# Substitutions in a minibinder for a Clostridium CoA-binding domain-containing protein

The target is a CoA-binding domain-containing protein from Clostridium.

Target sequence: MNLESIYSEEITWAVIGDILNKEKYAYKILKNFENKGYNVVGVTPYDEIDGEMKELKDIDLNIEGVNLCVSPSKGYENLFNDTNHKIKYVIAQPGARSEKIKELCKDRGIEYIEACTLVTLIKKNRI

Starting binder: DEMMRLFFSLSPKQQRRLLYRIYNYARYRLRGAAHREFRRLIREAMRGRRRNVRRFLDFLARNGFSLATFRRLHAAVIRASAQ

Every structure and outcome here is a model's prediction, not an experimental result.

## Arg17→Asn and Tyr23→Lys

Is it true that Arg17→Asn and Tyr23→Lys leave binding unaffected?

Prediction: No, binding drops sharply, and no reliable complex emerges. In the starting binder's second helix, Arg17 hydrogen-bonds to the backbone of target Gly37, while Tyr23 covers target Val41, Met53, Ile59 and Leu61. Lysine probably suits that hydrophobic patch poorly, but either substitution could be responsible.

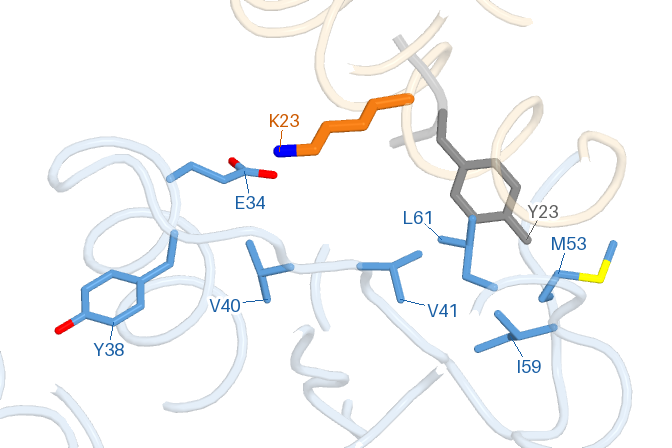
Tyr23→Lys near target Val41, Met53, Ile59 and Leu61, with the old side chain gray, the new one orange and target residues blue. Each close-up shows one of several predicted models, with close polar atoms joined by dashes; the text goes by what most predictions agree on, which may be fewer bonds.

## Arg21→Tyr, Gly32→Tyr and His35→Arg

Do Arg21→Tyr, Gly32→Tyr and His35→Arg damage binding?

Prediction: They do; binding suffers. Tyr21 keeps arginine's backbone hydrogen bond to target Glu34, and loop position 32 still only grazes target Asp50. In the third helix, Arg35 trades histidine's packing against target Glu52 and Met53 for a salt bridge with Asp50. The starting design remains the running best.

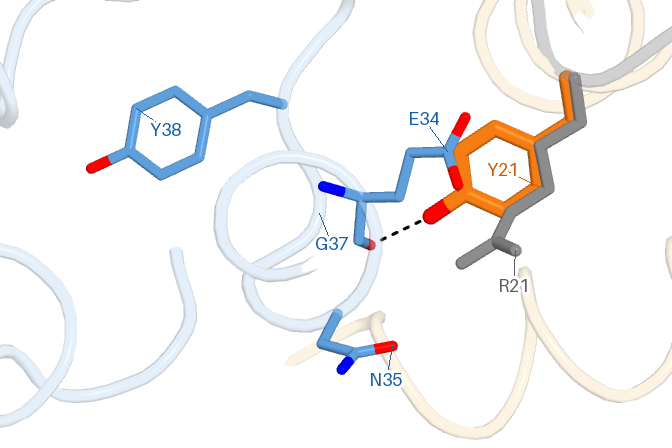
Arg21→Tyr near target Glu34 and Asn35.

## Tyr23→Trp, Arg43→Lys and Ser81→Ala

Does the binder bind better or worse after Tyr23→Trp, Arg43→Lys and Ser81→Ala?

Prediction: Better, and this design becomes the running best. Trp23 covers the same hydrophobic patch with a broader ring. Lys43 loosens contact with target Asp60, position 81 stays off the interface, and binder Arg36 gains a salt bridge with target Glu52. No single substitution can take the credit.

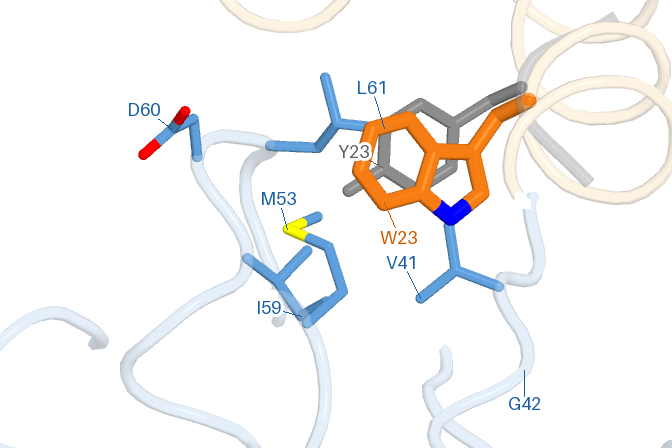
Tyr23→Trp near target Val41, Met53, Ile59 and Leu61.

## Asn24→Pro

Could you say whether the binder attaches better after Asn24→Pro?

Prediction: No, far less well, with no dependable pose. Asn24 hydrogen-bonds to target Glu34 and the backbone of strand residues Val40 and Gly42. Proline cannot replace those bonds and probably distorts the second helix.

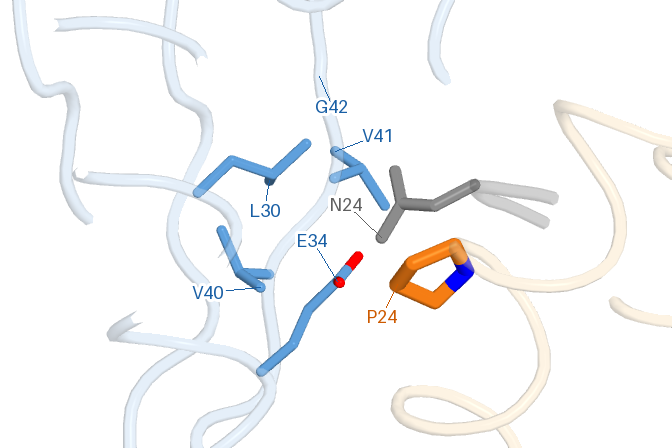
Asn24→Pro near target Glu34, Val40 and Gly42.

## Arg17→Tyr

Is it true that Arg17→Tyr leaves binding unaffected?

Prediction: No, binding falls steeply and the pose becomes uncertain. Tyrosine removes a positive charge near target Arg126, but its rigid ring may be unable to reproduce arginine's hydrogen bond to the target's Gly37 backbone.

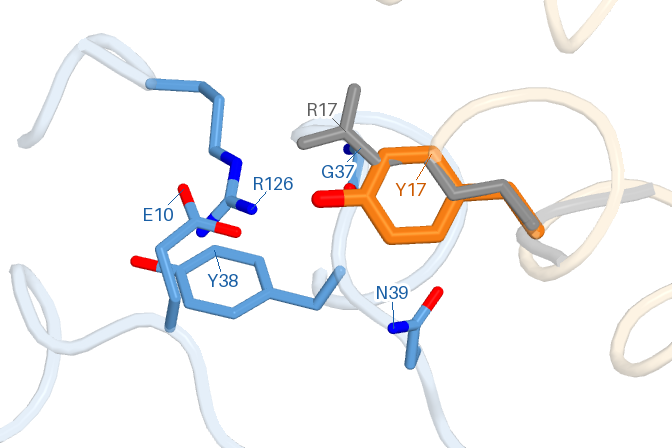
Arg17→Tyr, overlaid on the earlier pose, near target Gly37 and Arg126.

## Arg39→His

Does Arg39→His damage binding?

Prediction: It does, severely, leaving no trustworthy pose. From the third helix, Arg39 forms salt bridges with target Glu52 and Asp60 and hydrogen-bonds to the Asp58 backbone. Histidine, shorter and mostly neutral, probably cannot span this acidic site.

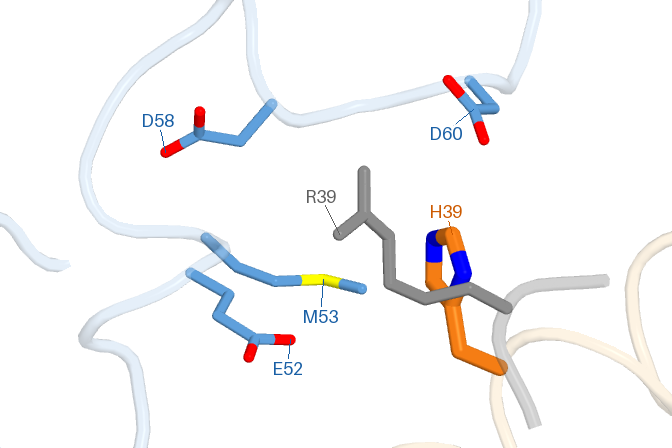
Arg39→His near target Glu52, Asp58 and Asp60.

## Tyr20→Asp, Tyr28→Arg and Lys43→Phe

Is binding better or worse after Tyr20→Asp, Tyr28→Arg and Lys43→Phe?

Prediction: Much worse, with no settled placement. Tyr20 lies against target Thr12, Asn39, Val41 and Leu61, Tyr28 meets target Leu20, and Lys43 brushes target Asp60. Replacing both rings with charges plausibly spoils hydrophobic packing.

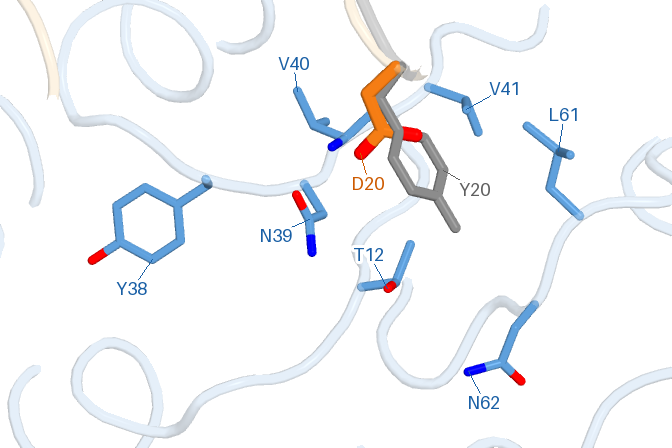
Tyr20→Asp, overlaid on the earlier pose, near target Thr12, Val41 and Leu61.

## Arg16→Leu and Tyr28→Ile

Does the binder attach better after Arg16→Leu and Tyr28→Ile?

Prediction: No, less well. Leu16 sits more snugly against target Asn39 than arginine does, and Ile28 retains contact with target Leu20. Binder Arg31 leaves target Ile49, but the contacts offer no clear explanation.

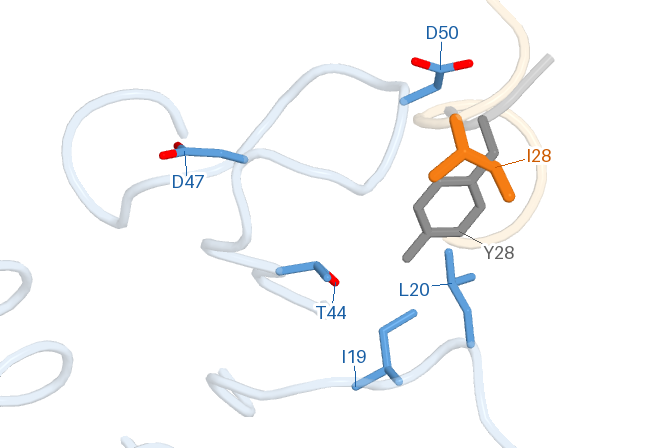
Tyr28→Ile near target Ile19 and Leu20.

## Tyr28→Ile, Arg31→Ala and Ala80→His

Is it true that Tyr28→Ile, Arg31→Ala and Ala80→His leave binding unaffected?

Prediction: No, binding drops sharply and no convincing complex forms. Alanine removes the long side chain resting on target Ile49, while histidine adds bulk where Ala80 skims target Glu34 through Gly37. Either could compound the loss of the Tyr28 ring.

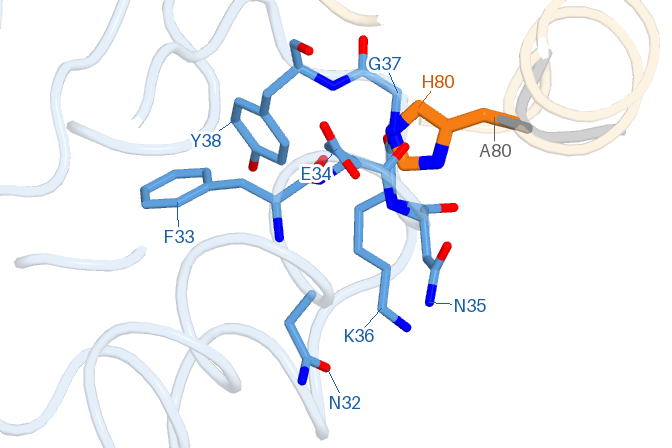
Ala80→His, overlaid on the earlier pose, near target Glu34 through Gly37.

## Arg31→Leu

Does Arg31→Leu damage binding?

Prediction: It does; binding suffers. Arg31 reaches from a binder loop to target Ile49, whereas leucine finds no lasting contact. Reach may matter more here than hydrophobicity.

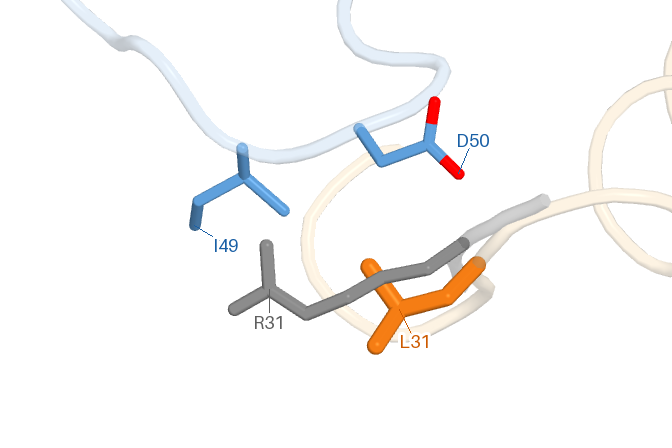
Arg31→Leu near target Ile49 and Asp50.

## Arg17→Ile and Arg21→Lys

Is binding better or worse after Arg17→Ile and Arg21→Lys?

Prediction: Far worse, without a credible pose. These arginines hydrogen-bond to the target backbone at Gly37 and Glu34, respectively. Isoleucine's side chain cannot do so, and lysine keeps the charge with different geometry.

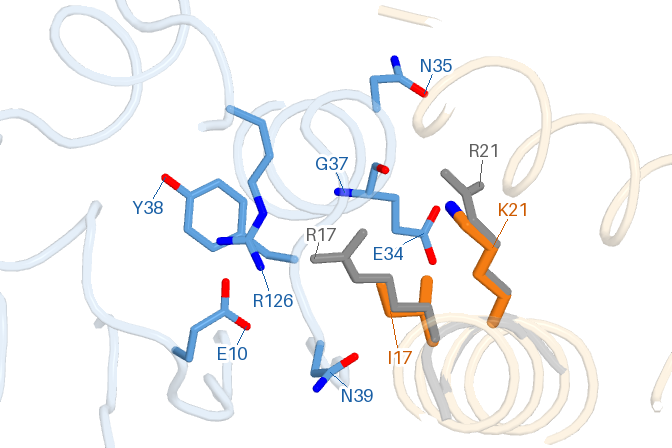
Arg17→Ile and Arg21→Lys, overlaid on the earlier pose, near target Glu34 and Gly37.

## Arg17→Val and Arg39→Ala

Does the binder attach better after Arg17→Val and Arg39→Ala?

Prediction: No, much less well, and its placement is unresolved. Small nonpolar side chains can supply neither the hydrogen bond to target Gly37 nor the salt bridges with target Glu52 and Asp60.

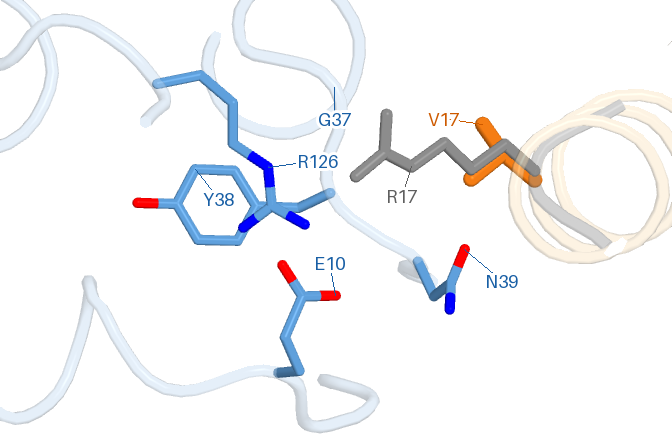
Arg17→Val, overlaid on the earlier pose, near target Gly37 and Asn39.

## Tyr20→Glu

Is it true that Tyr20→Glu leaves binding unaffected?

Prediction: No, binding plunges, with no reliable pose. Glutamate removes the ring covering target Val41 and Leu61 and brings a charge to a partly hydrophobic surface. That mismatch could also apply to the earlier aspartate.

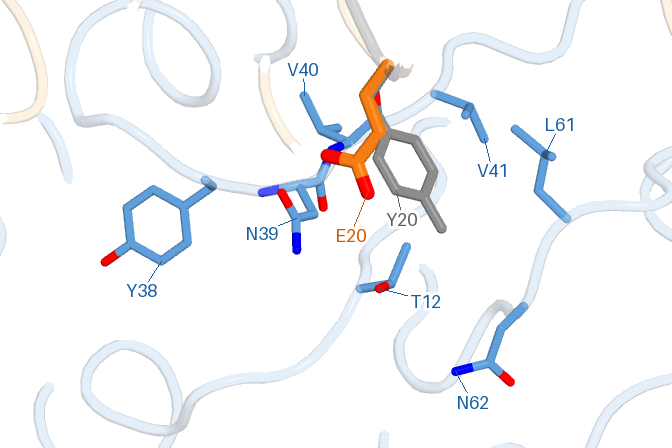
Tyr20→Glu, overlaid on the earlier pose, near target Thr12, Val41 and Leu61.

## Trp23→Phe

Does Trp23→Phe damage binding?

Prediction: It doesn't; binding is about the same. Phenylalanine covers the same target patch, suggesting that several aromatic rings fit, although binder Arg36 and Arg39 lose their salt bridges with target Glu52. The running best keeps Trp23.

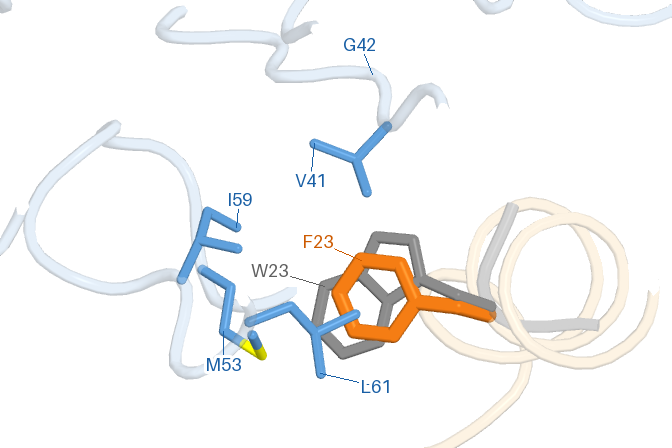
Trp23→Phe near target Val41, Met53, Ile59 and Leu61.

## Arg21→Lys, Arg31→Ala and Arg39→Lys

Is binding better or worse after Arg21→Lys, Arg31→Ala and Arg39→Lys?

Prediction: Much worse, with no dependable complex. The replaced arginines engage target Glu34, Ile49 and the Glu52/Asp60 pair, respectively. Keeping the charge at positions 21 and 39 is not enough in this combination.

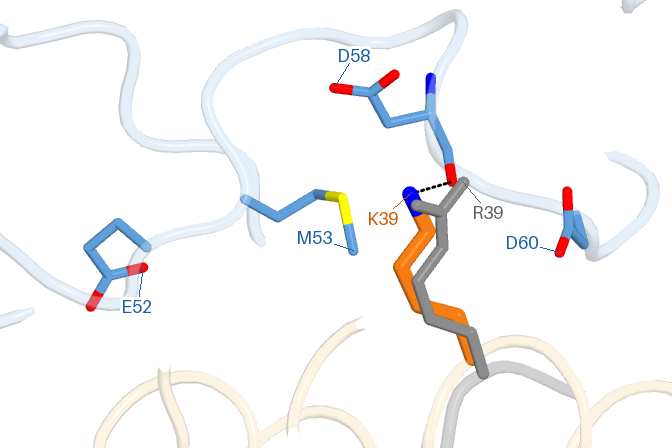
Arg39→Lys near target Glu52, Asp58 and Asp60.

## Met46→Phe

Does the binder attach better after Met46→Phe?

Prediction: Yes, and this design becomes the running best. Both side chains reach from the third helix to target Leu61, but the ring may offer a firmer hydrophobic face. Binder Tyr20 and Tyr28 also gain hydrogen bonds to target Thr12 and the Gly42 backbone, respectively.

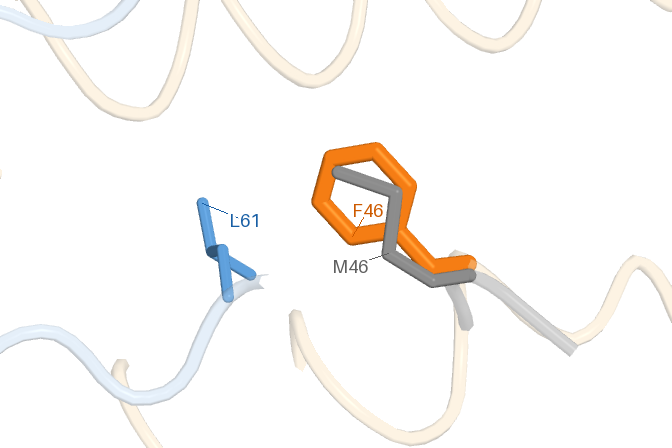
Met46→Phe beside target Leu61.

## Arg31→Glu and Arg39→Lys

Is it true that Arg31→Glu and Arg39→Lys leave binding unaffected?

Prediction: No, binding drops sharply. Glu31 loses arginine's packing and backbone hydrogen bond at target Ile49. Lys39 keeps the salt bridge with target Glu52 but loses Asp60, suggesting that spanning both takes arginine's broad, charged tip.

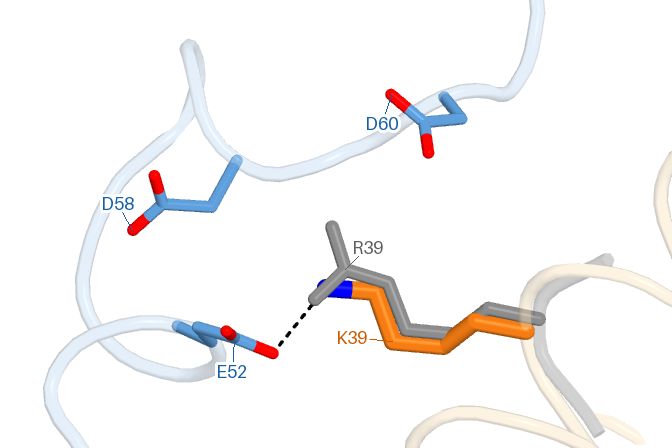
Arg39→Lys near target Glu52 and Asp60.

## Arg17→Gln and Arg27→Val

Do Arg17→Gln and Arg27→Val damage binding?

Prediction: They don't; binding improves greatly, giving a new running best. Gln17 gives up a salt bridge with target Glu10 but preserves the Gly37 hydrogen bond, without placing a charge near target Arg126. Position 27 touches the target only lightly before and after, while binder Asn24 gains packing against target Leu30. The gain belongs to the pair.

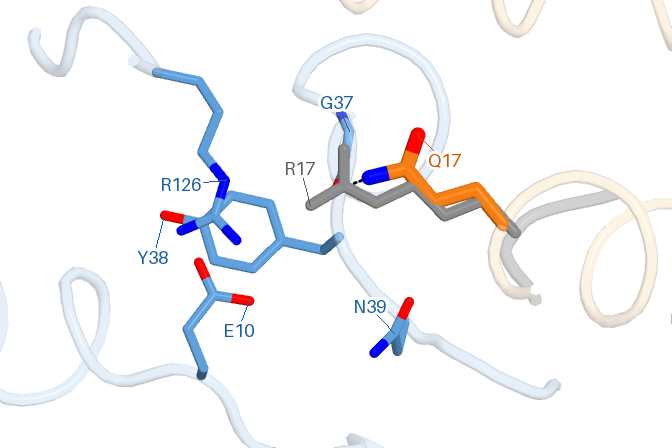
Arg17→Gln near target Glu10, Gly37 and Arg126.

## Gln17→Leu, Lys43→Asn and Phe46→Trp

Is binding better or worse after Gln17→Leu, Lys43→Asn and Phe46→Trp?

Prediction: Worse. Leu17 rests against target Gly37 and Asn39 but loses the hydrogen bond, one plausible cause. Asn43 makes weaker contact with target Asp60, and Trp46 still meets target Leu61.

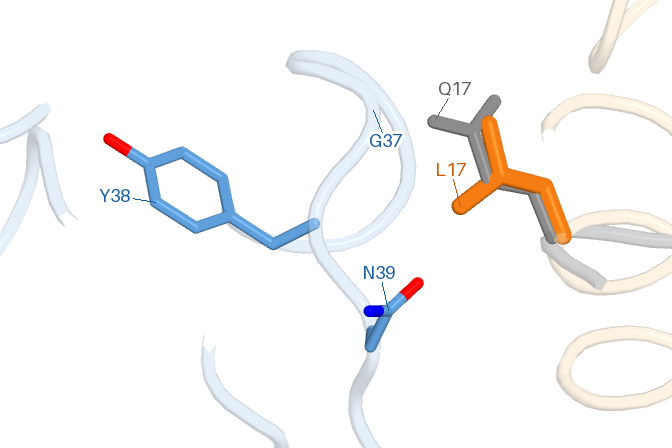
Gln17→Leu near target Gly37 and Asn39.

## The final design

The best design overall carries Arg17→Gln, Tyr23→Trp, Arg27→Val, Arg43→Lys, Met46→Phe and Ser81→Ala. It is predicted to bind far better than the start, with a confidently modelled interface.

Final binder: DEMMRLFFSLSPKQQRQLLYRIWNYAVYRLRGAAHREFRRLIKEAFRGRRRNVRRFLDFLARNGFSLATFRRLHAAVIRAAAQ

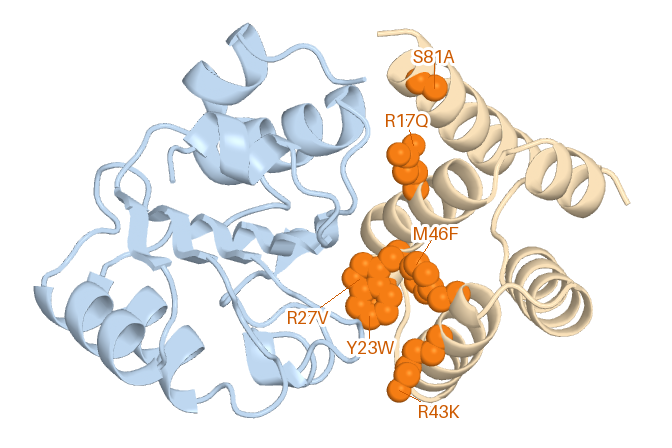
The final complex, with the target pale blue, the binder pale orange and substituted side chains as orange spheres.

## What does this target want from a binder?

The predictions favor aromatic side chains over the target's Val41 and Leu61 surface: tyrosine at binder position 20, tryptophan or phenylalanine at 23, and phenylalanine at 46. Tyr28 extends the interface toward target Ile19 and Leu20.

Around that core, they favor polar side chains that reach the target's backbone: Asn24 for Val40 and Gly42, Arg21 for Glu34, and a long, flexible hydrogen-bond donor at 17 for Gly37, best as glutamine paired with Val27. Arginine suits position 39, between target Glu52 and Asp60, and position 31, beside target Ile49.

They disfavor charges replacing the interface rings, proline at 24, and shorter side chains at 31 or 39. Designs with short, nonpolar or aromatic residues at 17 also fare poorly, though only tyrosine is tested alone.